Designing a nanobody against a polymerase beta nucleotidyltransferase domain

The starting design is a nanobody that lies against the strands and a neighbouring helix of its target, a polymerase beta nucleotidyltransferase domain-containing protein from Candidatus Paceibacterota. All structures and binding changes here come from computation, not experiment.

Target: MTDLNIITSDFKDSDVSFVGLFGSRASGVHTAGSDYDFLIEFEPDKKYTMLDLSNLKGRLEKRLGASVDLVTTNSIHPYMKKNILSNIQVLYDTRSRSSFS

Starting nanobody: EVQLQASGGGLVQPGGSLRLSCAASGITVRSALMSWYRQAPGKQREVVATIFPHGFTLYQDSVEGRFTISRDMAKNTVYLQMNSLKPEDTAVYFCNAKWAIGGGREYWGQGTQVTVSS

Backbone model:
């Protein structure tokens, strides 16, 4: 089992506030060569570009040794919706570790 | 220990409304992925609606536009507002939580019966 904690810093450094895993790796039907499918949300006031996403994708692929698909809430294709609903696993959420005073 | 207590079910006529509540303890609804599932007699349990920690919502196609999932952080409670109810919505409804801190653990509440008939 791959310890996905190794990628937590990559998400944090990119101001990602939520990461969920879906797709074949979340449902357990994957092979070693299967893509990682991540649903992500950035910090609410973060402005990001397609270059930011491409750079994050590239870093994750190097660490994981497999292709990575990054999906934001604005890019959920209808075909993904059922898998996300049924299989998503929460990997990382900055709000679970902090409270505002 | 995590507990999820679903309530608010009942008998309602077609076109009616109900609001289900899921009171949580041992887990914070703000930081969990919270879902409502339902199971009709003889059918497999299916996800109805999900609210993500940052507030994004997804709905099963058959309920989108009629059902609304929401949260009250102060009461640590998740709701499912069900409008324009149809006989095919008849099922036992279950609250579910997924929490990354618990190693990706999944927690289920007891069901509450919703019956839609004339």
């Amino acid at each position: 089992m791959t310890d996905l904690n190794i990628i937590t810093s990559d998400f944090k450094d990119s101001d990602v506030s939520f990461v969920g895993l879906f797709g074949s790796r979340a449902s357990g039907v994957h092979t070693a060569g299967s893509d990682y499918d991540f649903l992500i949300e950035f910090e609410p006031d973060k402005k990001y570009t397609m270059l930011d996403l491409s750079n994050l994708k590239g870093r994750l692929e190097k660490r994981l040794g497999a292709s990575v698909d990054l999906v934001t809430t604005n890019s959920i294709h209808p075909y993904m919706k059922k898998n996300i609903l049924s299989n998503i696993q929460v990997l990382y959420d900055t709000r679970s570790r902090s409270s505002f005073s | 220990e995590v507990q999820l207590q679903a309530s608010g079910g009942g008998l309602v006529q077609p076109g009616g409304s109900l609001r289900l509540s899921c009171a949580a303890s041992g887990i914070t609804v703000r930081s969990a992925l919270m879902s409502w599932y339902r199971q009709a007699p003889g059918k497999q349990r299916e996800v109805v609606a999900t609210i993500f920690p940052h507030g994004f919502t997804l709905y099963q196609d058959s309920v989108e536009g009629r059902f609304t999932i929401s949260r009250d952080m102060a009461k640590n409670t998740v709701y499912l507002q069900m409008n324009s109810l149809k006989p095919e919505d008849t099922a036992v409804y279950f609250c579910n939580a997924k929490w990354a801190i618990g190693g990706g653990r999944e927690y289920w509440g007891q069901g509450t019966q919703v019956t839609v008939s004339s």

Residues are numbered sequentially along each chain, not by an antibody scheme. CDR2 supplies most of the contacts, running from the target's Phe18 to its Ile84 and Leu85, while framework Asp61 and Glu64 form salt bridges with the target's Lys81. Each variant alters the nanobody and is compared with the incumbent, the best design so far.

1. What does Phe52Tyr/Ala100Arg do, given that Phe52 in CDR2 rests against the target's Phe18, Leu39 and Ile88, and Ala100 in CDR3 grazes its Val90, Leu91 and Tyr92? The pair is predicted to impair binding severely. No reliable pose emerges. A hydroxyl in a nonpolar patch or a bulky charge at 100 could be responsible.

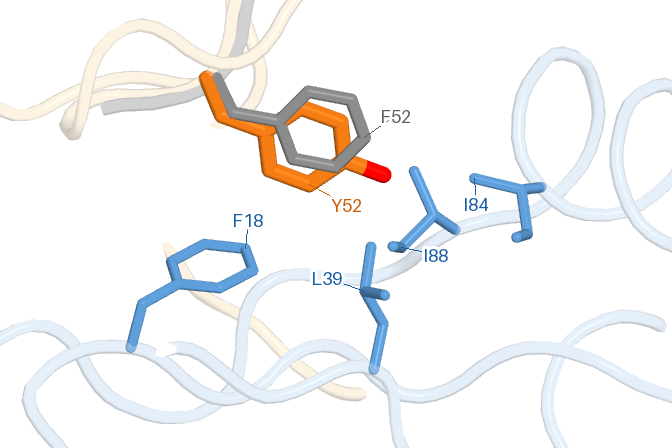
Phe52Tyr, overlaid on the earlier pose near Phe18, Leu39 and Ile88, with the old side chain gray, the new one orange and target residues blue. The close-ups each come from a single predicted structure, whose polar contacts are dashed; some don't hold up in repeat predictions, and the text doesn't count them.

2. Pro53 in CDR2 contacts the target's Phe18 and Asp93, and Lys98 in CDR3 brushes its Ile88 and Val90. How does Pro53Met/Lys98Met fare? It ranks far worse. The binder cannot be placed with confidence. Losing proline may loosen CDR2, but the two changes cannot be separated.

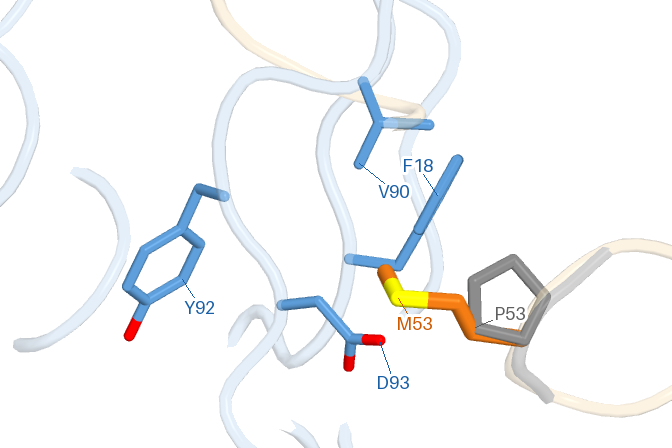
Pro53Met, overlaid on the earlier pose near the target's Phe18 and Asp93.

3. What follows from Leu33Tyr in CDR1, where leucine lies against the target's Ile88 and Val90? The change is predicted to be deleterious. The pose becomes uncertain, perhaps because a large ring with a polar tip fits this nonpolar spot poorly.

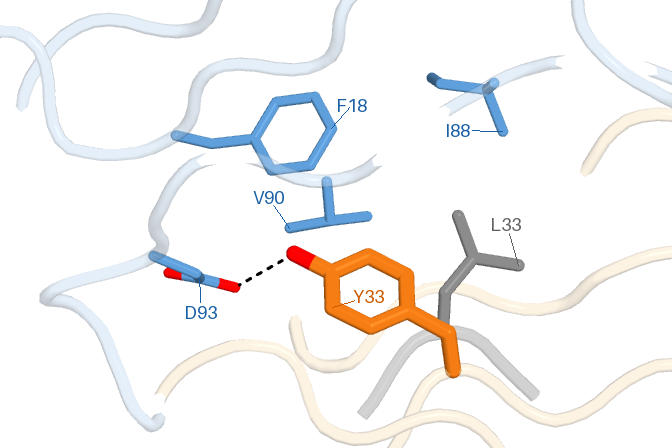
Leu33Tyr beside the target's Phe18, Ile88 and Val90.

4. Arg30 in CDR1 sits near the target's Arg95, which shares its charge. Does Arg30Lys matter? It is predicted to be neutral, and the incumbent stays. Binder Ser31 gains a hydrogen bond to the Arg95 backbone, but lysine leaves the two positive charges close together.

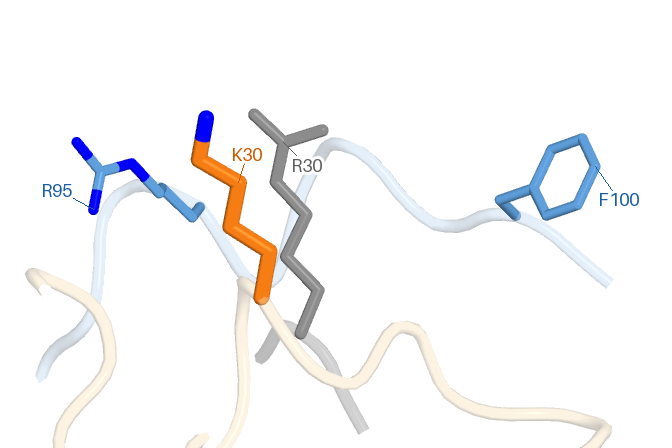
Arg30Lys beside the target's Arg95.

5. How does Leu33Val/Phe56Tyr compare, with Leu33 on the target's Ile88 and Val90, and Phe56 in CDR2 on its Thr73 and Ile76? The variant is expected to hurt binding. The pose shifts: Val33 skims the target's Val71 and Ser75, and Tyr56 meets its Phe22 and Gly23. Binder Phe52 loses Ile88 and Pro53 loses Asp93, so either change may have unsettled the original fit.

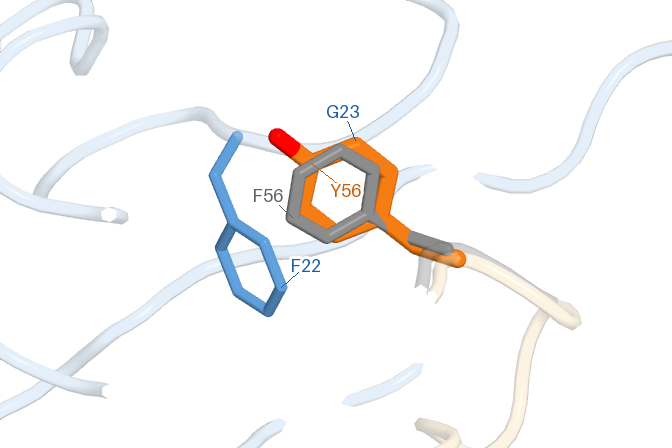
Phe56Tyr near the target's Phe22 and Gly23, with the old binder overlaid on the new pose.

6. What about Arg30Leu, which removes the positive charge near the target's Arg95? It ranks about the same and is not kept. Leucine rests against Arg95, and the result suggests that the repulsion was costing little.

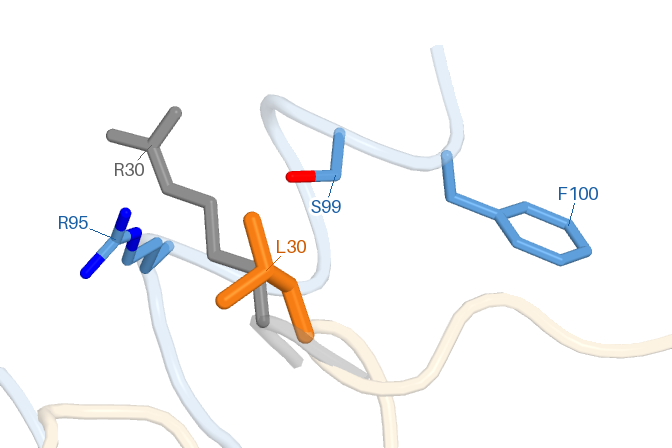
Arg30Leu beside the target's Arg95.

7. Ala100 only skims the target's Val90, Leu91 and Tyr92. What is the effect of Ala100Leu? It is predicted to impair binding. Yet leucine settles against Val90 and Leu91, and binder His54 gains a hydrogen bond to the target's Glu41. These contacts do not explain the result.

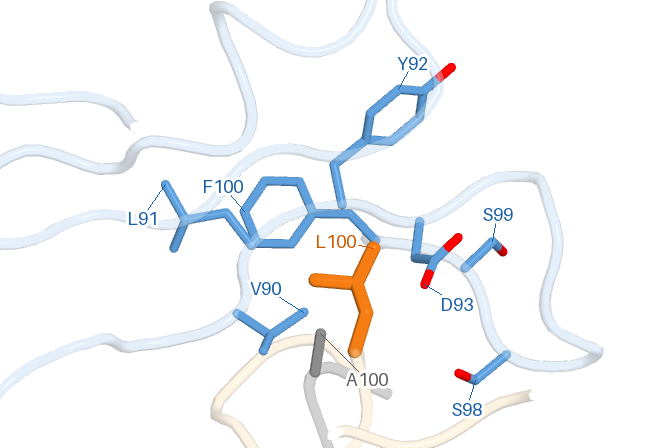
Ala100Leu beside the target's Val90, Leu91 and Tyr92.

8. Arg30 is near the target's Arg95, while His54 in CDR2 hydrogen-bonds to its Ser17 and Asp93 and contacts Ser17, Phe18, Glu41 and Arg95. Where does Arg30Ser/His54Ser land? It is predicted to improve binding and becomes the incumbent. Ser30 makes only faint contact with Arg95, which Ser31 now rests against, and Ser54 hydrogen-bonds to Glu41. A smaller polar residue may suit position 54, though neither change is tested alone.

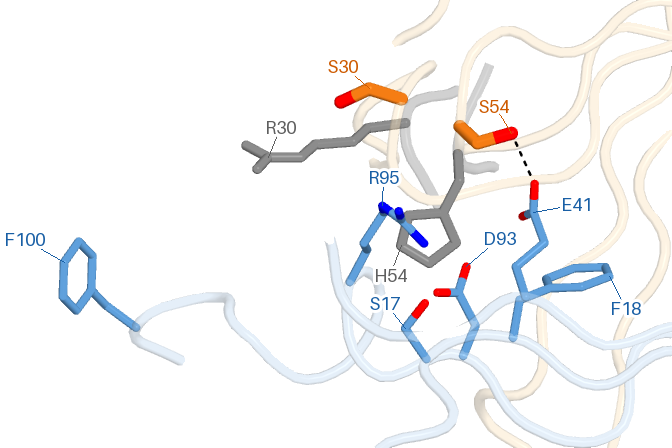
Arg30Ser/His54Ser among the target's Ser17, Phe18, Glu41, Asp93 and Arg95.

9. What happens with Ser31Gln/Lys98Phe, where Ser31 contacts the target's Arg95 and Ser96, and Lys98 brushes its Ile88 and Val90? The pair is predicted to be highly damaging. There is no dependable pose to inspect, and either bulkier side chain might crowd the interface.

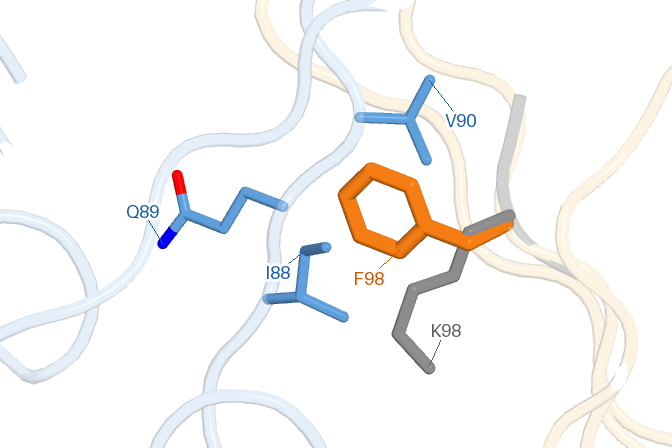
Lys98Phe, overlaid on the earlier pose near the target's Ile88, Gln89 and Val90.

10. In CDR2, Leu58 lies against the target's Ile76, Lys81, Ile84 and Leu85, and the Tyr59 backbone hydrogen-bonds to Lys81. How does Leu58Ser/Tyr59Met rank? It ranks worse. Both new residues make only glancing contact, and binder Leu33 and Phe52 lose the target's Ile88. New framework contacts, including a salt bridge from Glu46 to the target's Lys82, apparently do not compensate. Lost nonpolar packing is a plausible cause, although Tyr59Met may contribute.

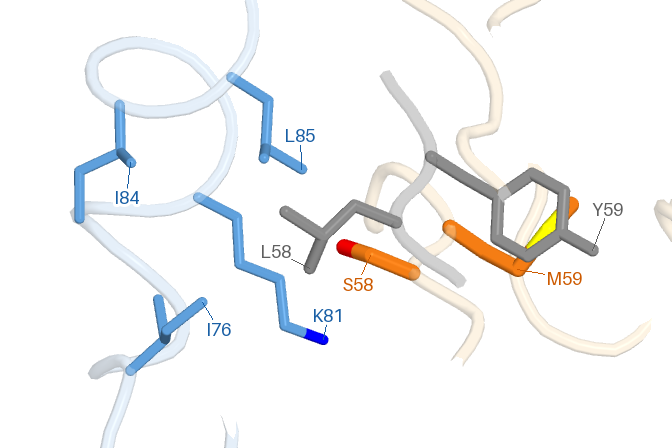
Leu58Ser/Tyr59Met beside the target's Ile76, Lys81, Ile84 and Leu85.

11. Ala32 in CDR1 just reaches the target's Asp93. What does Ala32Phe bring? It is predicted to be deleterious. The ring finds no lasting target contact. Binder Ile101 gains the target's Tyr92, but Ser31 loses Arg95, Leu33 loses Ile88 and Tyr59 loses its bond to Lys81, suggesting that the bulk disturbs the binder's seating.

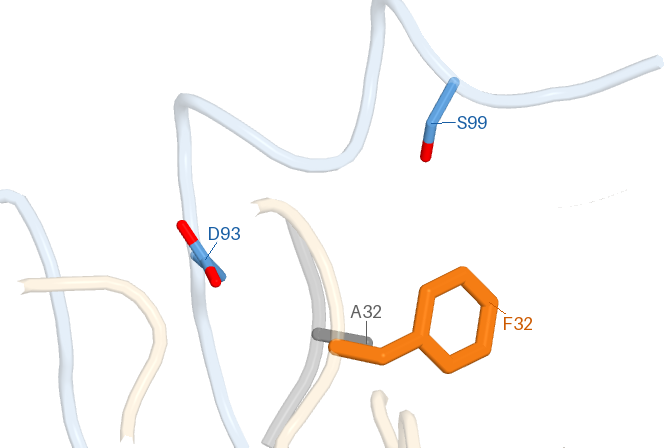
Ala32Phe near the target's Asp93.

12. Phe56 covers the target's Thr73 and Ile76. Does Phe56His alter the ranking? It is predicted to be tolerated, without displacing the incumbent. Histidine keeps Thr73, gives up Ile76 and hydrogen-bonds to the target's Asn74, while binder Phe52 also reaches Thr73. The polar gain may offset the lost packing.

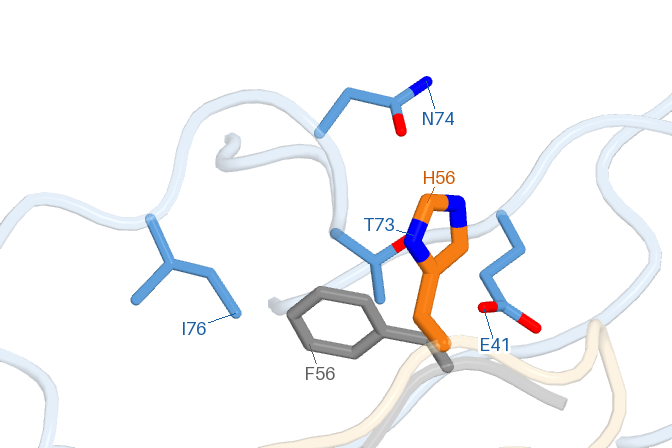
Phe56His beside the target's Thr73, Asn74 and Ile76.

13. Leu33 now contacts the target's Phe18, Ile88 and Val90, with Lys98 grazing the last two. What comes of Leu33Ile/Lys98Leu? The variant is expected to hurt binding greatly. Its placement is unresolved. Position 33 may need leucine's exact shape, or Lys98 may matter more than its light contacts imply.

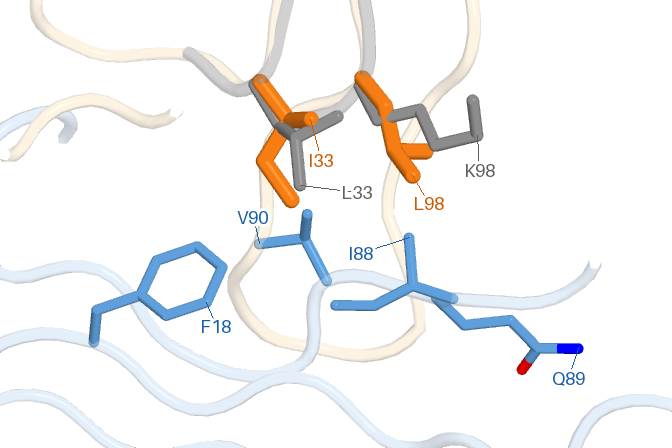
Leu33Ile/Lys98Leu, overlaid on the earlier pose near the target's Phe18, Ile88 and Val90.

14. Ile101 in CDR3 leans on the target's Ser96. How does Ile101Ala perform? It is predicted to be beneficial and is carried forward as the incumbent. Alanine scarcely reaches Ser96, and binder Ser31 loses that contact, but the Ala100 backbone gains a hydrogen bond to the target's Asp93. Less bulk may let CDR3 settle against the strand.

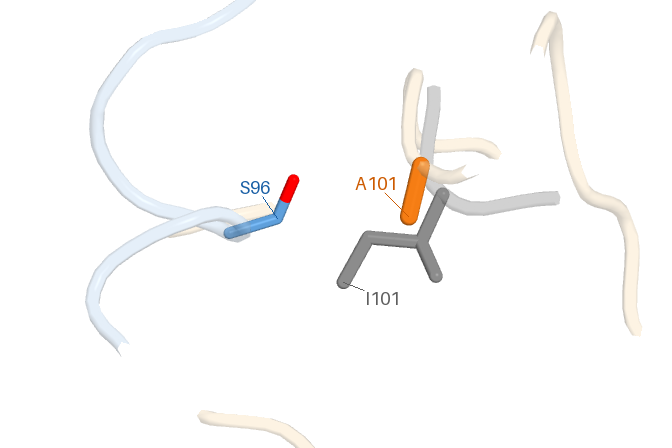
Ile101Ala beside the target's Ser96.

15. Ser54 hydrogen-bonds to the target's Glu41. What difference does Ser54Asn make? It is predicted to be neutral, so serine stays. Asparagine contacts Glu41, bonds to it through the backbone and adds a hydrogen bond to the target's Thr73. Either compact polar residue seems to serve.

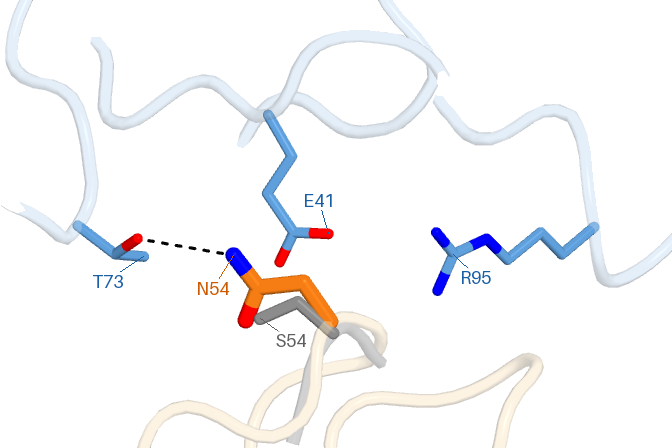
Ser54Asn beside the target's Glu41 and Thr73.

16. Ala100 now rests against the target's Tyr92 and Asp93, with a backbone hydrogen bond to the latter. How does Ala100Leu fare in this setting? It ranks worse. Leucine spans the target's Val90 through Asp93, but the hydrogen bond is gone. Since leucine was also unfavorable before that bond existed, size itself may be the problem.

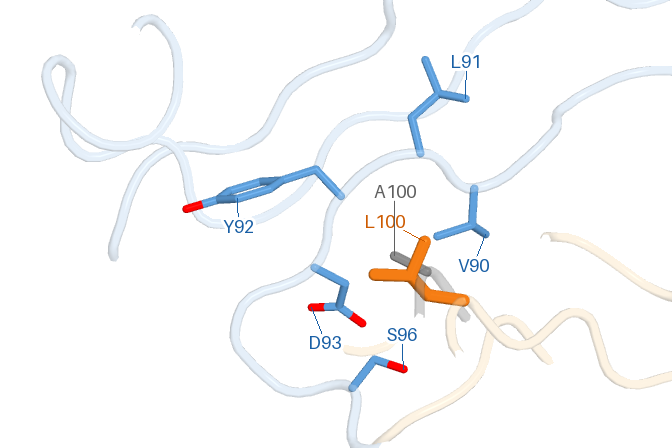
Ala100Leu beside the target's Val90, Leu91, Tyr92 and Asp93.

The best design overall is variant 14, which carries Arg30Ser/His54Ser/Ile101Ala. It ranks far better than the start, and its interface is predicted with confidence.

Final nanobody: EVQLQASGGGLVQPGGSLRLSCAASGITVSSALMSWYRQAPGKQREVVATIFPSGFTLYQDSVEGRFTISRDMAKNTVYLQMNSLKPEDTAVYFCNAKWAAGGGREYWGQGTQVTVSS

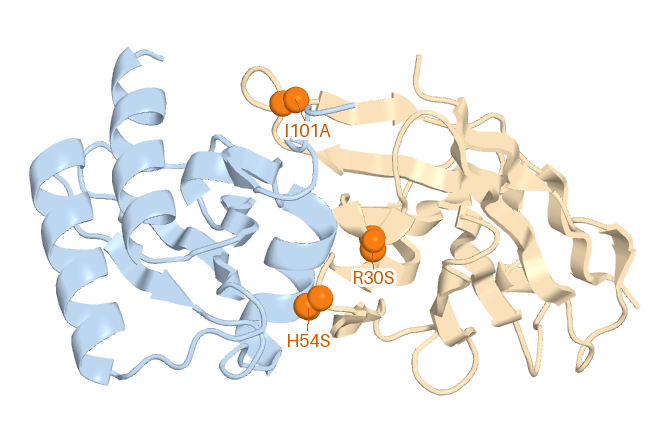
The final complex, with the target pale blue, the binder pale orange and side chains that differ from the start as orange spheres.

The predictions favor a nonpolar core: binder Leu33, Phe52 and Pro53 over the target's Phe18, Leu39, Ile88 and Val90, with Val47 and Leu58 against the helix bearing Leu85. Beside that helix, binder Glu64 pairs with the target's Lys81. Around the core, they favor a compact polar residue at binder position 54 facing Glu41, and alanines at 100 and 101, with the backbone of 100 bonding to Asp93. Position 56 accepts phenylalanine or histidine, and position 30 appears permissive.

The predictions argue against added bulk at binder positions 32 and 100, and against tyrosine at 33. Every variant that replaces Leu33, Phe52, Pro53, Leu58 or Lys98 ranks lower, so these are best kept, although only Leu33 is tested alone.